# A minibinder for a JAB domain, side chain by side chain

A phenylalanine sits in a loop of this target, a JAB domain-containing protein from Oscillospiraceae, with a valine on one side and a proline on the other. Nearby lie a methionine-bearing helix and another loop with aromatic side chains of its own.

Target sequence: MRKTPIGTFTAPADFLPELPEAHSGFEMALPKIPMHILMFIINFFQKLSDRFELEALVHILYDTVRRKYAIRVPRQELTHVSVRSVMEEEYPEHMIHVMDIHSHNTMPAKFSPVDDDDEKATRLYAVVGRLDKVFPDITVRASCAGKFICLKPQDVFETSFKAYPYPSIWDEKIDLLSVRACPELPESCTPPERRENRE

Starting design, a helical minibinder of 85 residues: EEESFFHNFLLQRFERAKKRAKKKGLSPEEFVLLVLDFVKNMLKQFGLDPKELRILLDAFESIADKTFGGGGAELFEALFKALEQ

The predicted pose of the binder on its target:
């Protein structure tokens, strides 16, 4: 068992000798990353990919004073097939560097051998691929000094919408969806005065 | 606010689906399947349960109403019906 600012690593003794009583795994010490953090990053990556076909890197930090996650875009060199940090990110002591998340444009969300060589720092790592899709693919792992433990996105990101109340009128919509029975779905050249005046 | 950001995120996803449908000349049925693929992808990757799916689809219908000027309810109905199968 090895405790770190981001969580606790466990492994069999032959894999992590300093943790002889450990079983394989990773347990976050911090709250799961809010989904809106990830949503913002996905929008950013897709805009860069759409406009410039560039990969990008983002850091996710945890502010221990405010007890909130924050996003930072480090100084970096970008290409169509790679991203590289310039290596000058010195964050204040109260800002824990929790995750590196980078994009792969339209390529699969798979960590490359270059990623394996670069991702030695003990933290979380994610790669976002298939940015051409409506919702991209996401792969997550933890690194303990370059020893990787695969994770699922729900192990790291808050995925429940139960904390977000919704208007009760939505229940009525589910029961009474046939209020407007005409299927005029397609985008037309002249839609009848787009209903932009909804309050 | 988080609810406002969530709504905007879904709007961006819907606009991406619409652009792809237009670029490929998709029929309305094919557009519904494209939106369904987005929903299934989210469910697969994040383990959303069926109750959270309903909340997501309701938000998406609201966005579609704004986008199509009143055609969103019909799209939502078709999509919801397809997902119940």

The structures and outcomes here are model predictions, and experiments might show something different. Each step makes a pair of substitutions in the binder and compares the result with the baseline, the best design so far.

## Around the target's Phe135

The first step changes Asn41 to Glu and Glu61 to Asp, and the calculation disfavors it. In helix 2 of the binder, Asn41 hydrogen bonds to the backbone of the target's Phe135, while Glu61 has no lasting contact. The variant cannot be placed reliably. Glutamate cannot donate a hydrogen bond as asparagine can, which may be part of the cost.

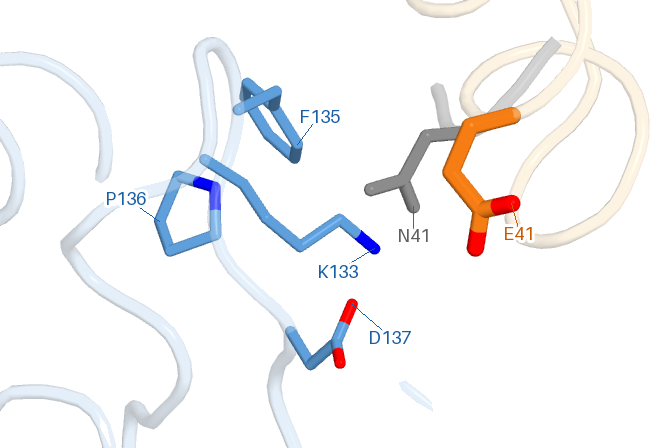
Asn41 to Glu near Lys133, Phe135, Pro136 and Asp137, with the old side chain gray, the new one orange and target residues blue. Here and below, any dashes link polar atoms that lie close in one sampled model; a bond that most other predictions lack is treated as absent in the text.

Phe9 to Ile with Ile55 to Glu is also disfavored. From helix 1, the Phe9 ring rests against the target's Met39, Ile42 and Phe135; Ile55 makes no consistent contact. The model finds no dependable arrangement for the variant. A smaller, branched side chain may fill this hydrophobic patch poorly, though the new charge in helix 3 could also matter.

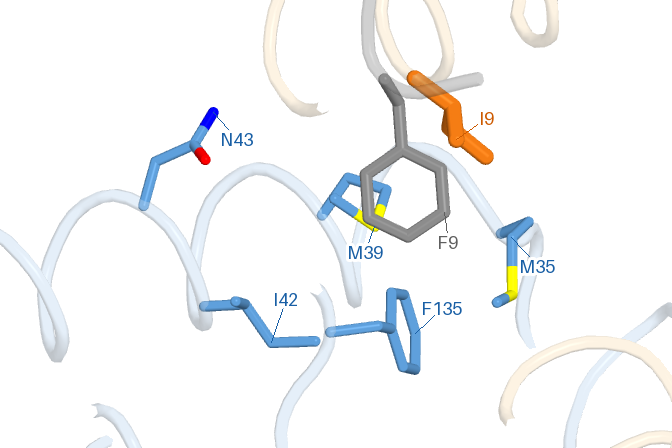
Phe9 to Ile among the target's Met35, Met39, Ile42, Asn43 and Phe135.

Next, Arg13 to Glu and Met42 to Asn are strongly disfavored. Arg13 hydrogen bonds to the target's Asn43, Gln46 and Val134 backbone, and Met42 lies against Phe135. The variant's position is uncertain, plausibly because a long hydrogen bond donor becomes an acid just as a greasy side chain turns polar.

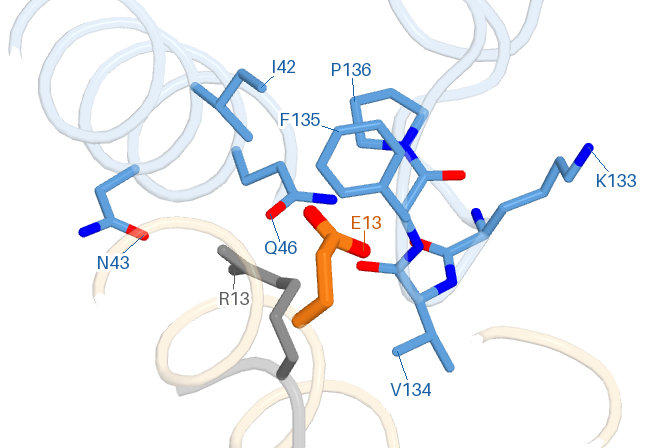
Arg13 to Glu near the target's Asn43, Gln46, Val134 and Phe135.

## Along the binder's first helix

The calculation strongly favors Glu1 to Ser with Arg20 to Ile. Position 1 stays free of the target. Arg20 only grazes the target's Asp132, Lys133 and Val134, whereas Ile20 settles against Val134, a natural hydrophobic partner. The binder also moves, bringing its Phe5 to the target's Met35 and its Lys19 into a salt bridge with Asp50, while giving up some other packing. The new valine contact is a likely contributor, and this pair becomes part of the baseline.

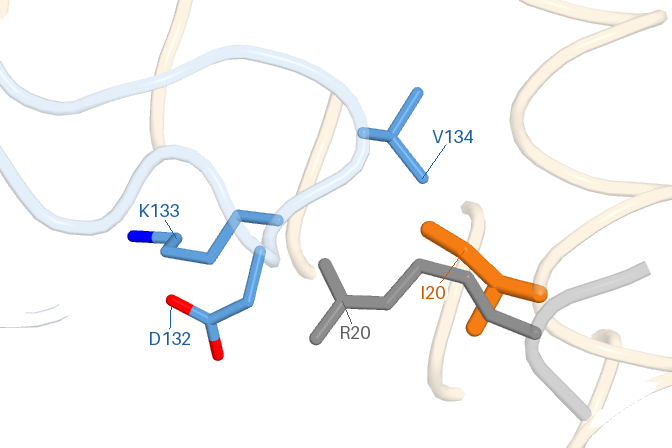
Arg20 to Ile beside the target's Asp132, Lys133 and Val134.

Glu15 to Pro with Lys22 to Arg is disfavored. Neither position holds a steady contact before or after, so contacts do not explain the result, though the binder moves. Proline lacks the backbone NH that a helix relies on and may disturb helix 1.

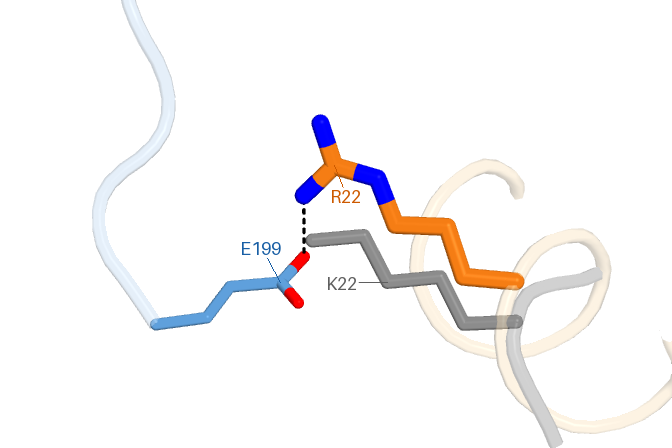
Lys22 to Arg, with the target's Glu199.

Changing Glu3 to Leu and Lys19 to Tyr leaves the calculation essentially indifferent, and the baseline stands. Position 3 remains unengaged. Tyr19 merely brushes the target's Asp50, where lysine forms a salt bridge, and Ile20 picks up the target's Lys133. That salt bridge appears dispensable, or its loss is offset.

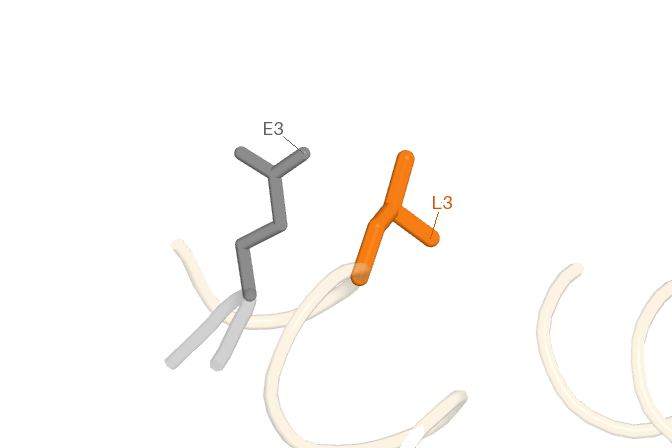
Close-up of Glu3 to Leu, with no target residue near enough to draw.

Glu3 to Tyr with Phe6 to Ile is favored, and both carry forward. Tyr3 finds no regular partner. Phe6 touches the target's Phe161 and Tyr164, and Ile6 keeps only Phe161. As the binder resettles, hydrogen bonds form from its Arg16 to Gln46, its Phe46 backbone to Thr159, and its Glu52 to Ser160. The benefit may come from this overall fit.

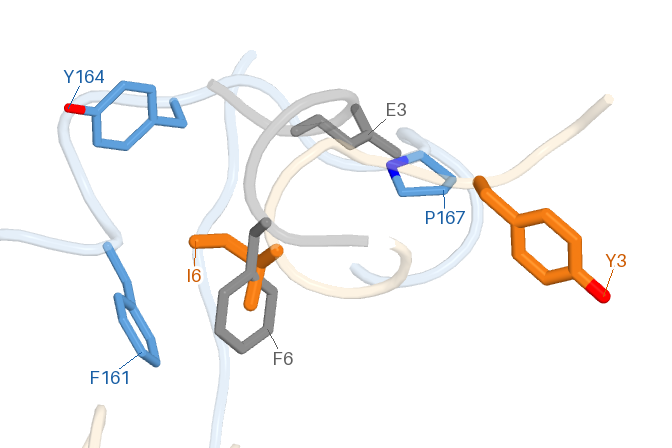
Phe6 to Ile and Glu3 to Tyr, with the target's Phe161, Tyr164 and Pro167.

## The binder's second helix and the loop beyond

Phe38 to Met and Leu48 to Asp fare far worse than the baseline in the calculation. Phe38 covers the target's Val134 and Phe135, but methionine reaches only the valine. In the binder's loop, Leu48 leans on the target's Phe161, while aspartate just skims Thr159. Each substitution gives up a hydrophobic contact with an aromatic ring, a likely source of the loss.

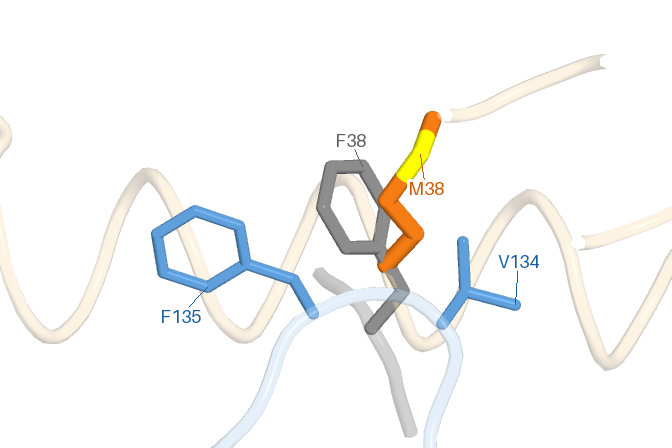
Phe38 to Met beside the target's Val134 and Phe135.

Asp37 to Tyr with Phe46 to Met is heavily disfavored. In the baseline, Asp37 forms a salt bridge with the target's Lys133, and Phe46 nestles among Met35, Phe135 and Thr159. No trustworthy placement emerges for the variant. Tyrosine removes the charge, and flexible methionine may be a poor stand-in for a flat ring.

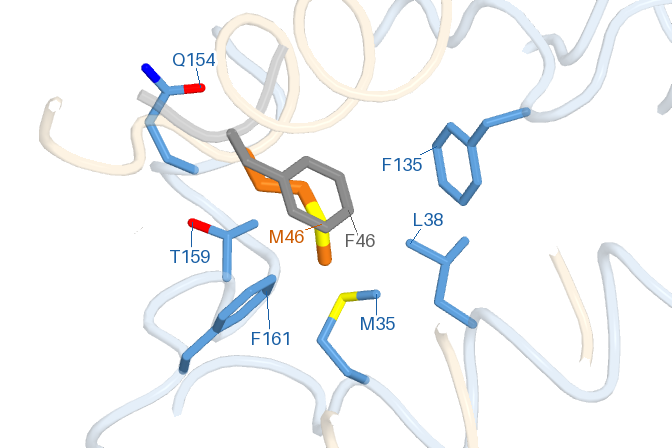
Phe46 to Met among the target's Met35, Leu38, Phe135, Thr159 and Phe161.

The calculation disfavors Asp37 to Phe with Leu48 to Thr. Phe37 loses the salt bridge to the target's Lys133 and finds nothing in its place. Thr48 leaves Phe161 and only grazes Thr159, as aspartate does. A short polar side chain seems unable to do leucine's job, although the lost charge pair could share the blame.

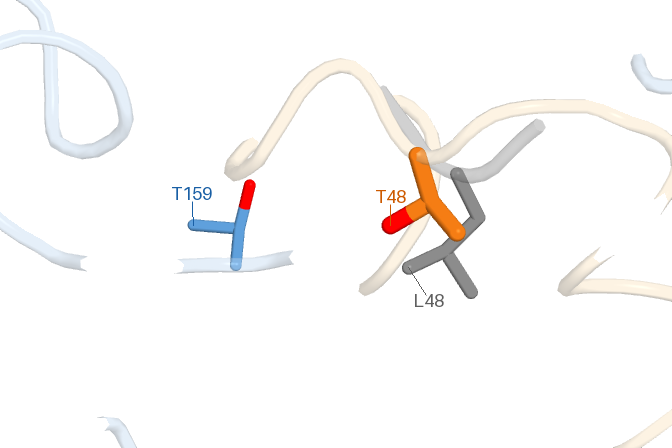
Leu48 to Thr near the target's Thr159.

His7 to Tyr with Asn41 to Ser is favored and joins the baseline. His7 has no steady partner, but Tyr7 meets the target's Trp170, adding an aromatic contact. Asn41, by now hydrogen bonded to the target's Asp137, gives way to a serine that lightly touches Phe135 and Pro136. The binder's Phe9 also gains Met35, and its Ile55 gains Ile174. The added hydrophobic packing probably outweighs the lost hydrogen bond.

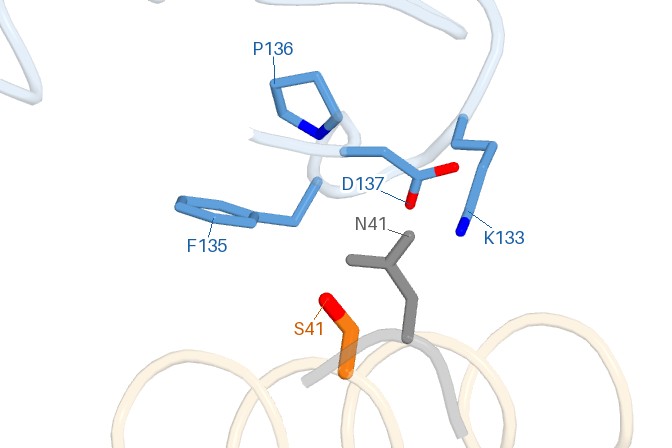
Asn41 to Ser near the target's Lys133, Phe135, Pro136 and Asp137.

## Charged side chains at the interface

Arg13 to Lys with Arg54 to Glu is strongly disfavored. Lys13 keeps the hydrogen bonds to the target's Asn43 and Gln46 and touches Val134, but loses the bond to that valine's backbone and the contact with Met39. In helix 3, Arg54 brushes the target's Leu177 and Ala181, while Glu54 rests on Leu177. Lysine's single amino group may be unable to span the partners that arginine's broad tip reaches.

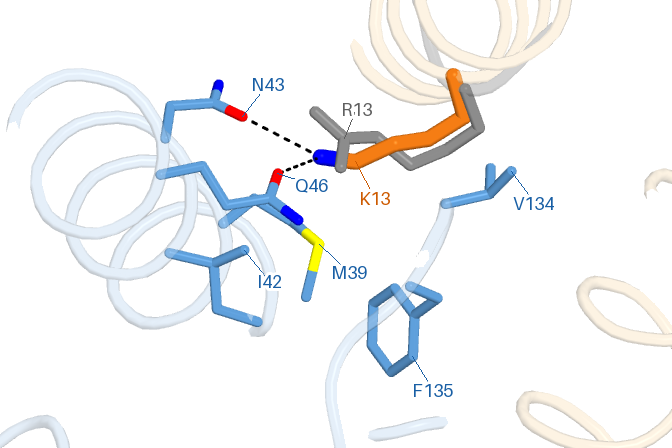
Arg13 to Lys among the target's Met39, Asn43, Gln46 and Val134.

Arg13 to Lys returns, now with Phe80 to Tyr, and again the calculation disfavors it by a wide margin. Lysine loses the same contacts, and position 80 in helix 4 stays off the target. The repetition points toward arginine mattering, though neither step tests lysine alone.

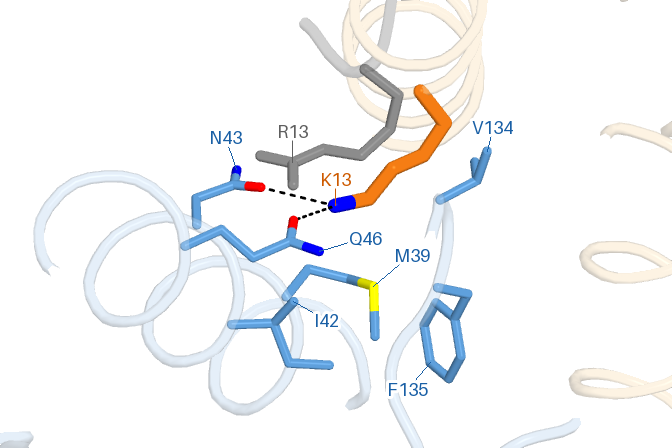
Arg13 to Lys, with the target's Met39, Ile42, Asn43, Gln46, Val134 and Phe135.

Asp37 to Gln and Glu52 to Arg are sharply disfavored. Neutral Gln37 keeps only a faint contact with the target's Lys133. Glu52, in helix 3, lies along the target's Ser160 and Phe161, hydrogen bonding to the serine and to the phenylalanine's backbone; Arg52 hardly reaches Phe161. Both acids seem matched to their partners, one by charge and one as a hydrogen bond acceptor.

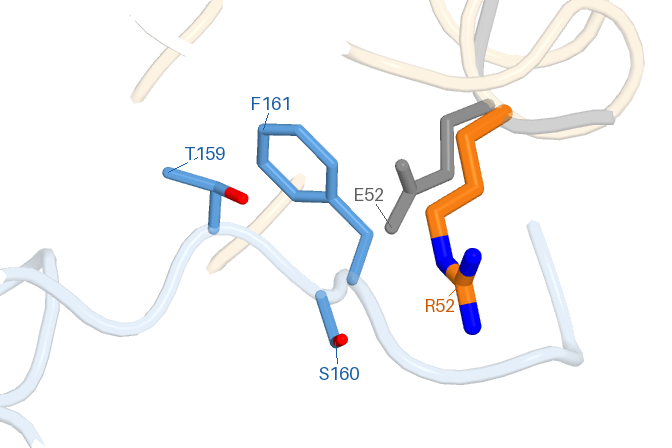
Glu52 to Arg beside the target's Thr159, Ser160 and Phe161.

## The hydrophobic center and the rim

Phe38 to Asp with Phe46 to Gly is strongly disfavored. Both rings touch the target's Phe135, with Phe38 also on Val134 and Phe46 on Met35, Thr159 and Phe161. The variant cannot be positioned with confidence. Aspartate would put charge against a greasy surface, and glycine would leave a gap and may loosen helix 2.

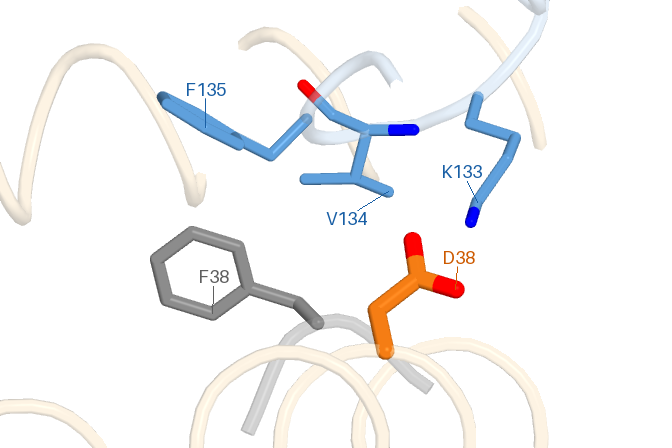
Phe38 to Asp near the target's Lys133, Val134 and Phe135.

The calculation also comes down heavily against Phe9 to Ala with Phe46 to Ala. These rings share the target's Met35 and Phe135, and without them the model offers no reliable complex. Alanine suits a helix, so missing hydrophobic bulk is the likelier cause.

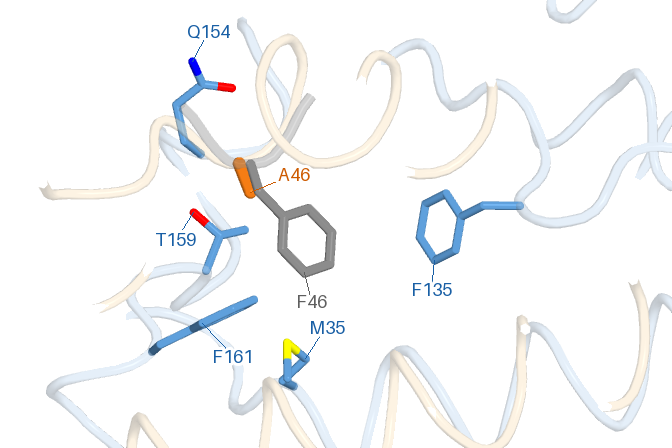
Phe46 to Ala among the target's Met35, Phe135, Gln154, Thr159 and Phe161.

Arg54 to Asp with Ala73 to Gly is strongly disfavored. Asp54 loses arginine's light touch on the target's Leu177 and Ala181, and position 73 has no steady contact either way. The binder moves, parting its Phe9 from Met35 and its Asp37 from Lys133. The local contacts hardly explain so large a drop; both new residues are poor helix formers and may unsettle the fold.

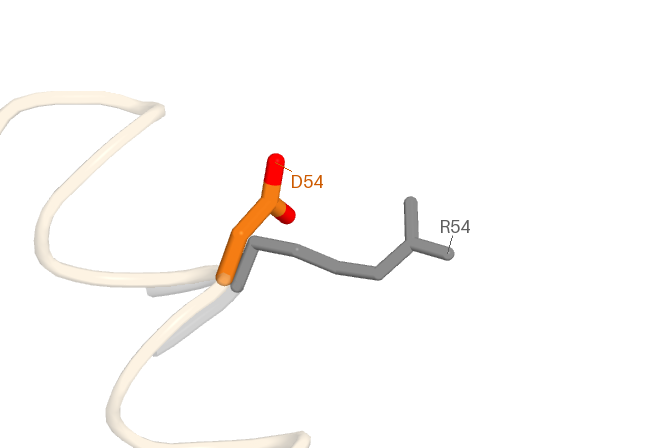
Close-up of Arg54 to Asp, with no target residue near enough to draw.

## What this surface wants

The best design carries Glu1 to Ser, Glu3 to Tyr, Phe6 to Ile, His7 to Tyr, Arg20 to Ile and Asn41 to Ser. The calculation strongly favors it over the start and predicts its interface with confidence.

Final sequence: SEYSFIYNFLLQRFERAKKIAKKKGLSPEEFVLLVLDFVKSMLKQFGLDPKELRILLDAFESIADKTFGGGGAELFEALFKALEQ

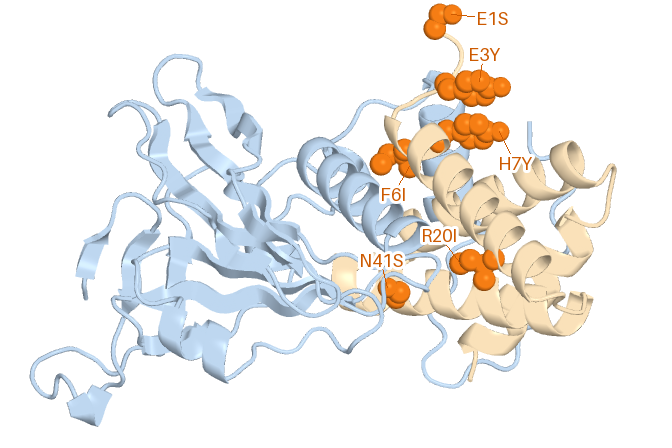
The final complex, with the target pale blue, the binder pale orange and side chains that differ from the start as orange spheres.

The predictions favor a hydrophobic center, with the binder's Phe9, Phe38, Met42 and Phe46 gathered around the target's Phe135. They also favor nonpolar or aromatic side chains beside it: Ile20 on the target's Val134, Ile6 and Leu48 on Phe161, and Tyr7 on Trp170. Among the binder's polar positions, they prefer arginine at 13 to link the target's Asn43, Gln46 and Val134 backbone, aspartate at 37 facing Lys133, and glutamate at 52 for Ser160 and the Phe161 backbone. A small serine is accommodated at 41.

Since every substitution comes with a partner, these preferences are inferences. With that caution, the predictions argue against shrinking the central rings, putting polar side chains at 42 or 48, removing the charge at 37, placing acids at 41 or 54, and introducing proline or glycine into the binder's helices.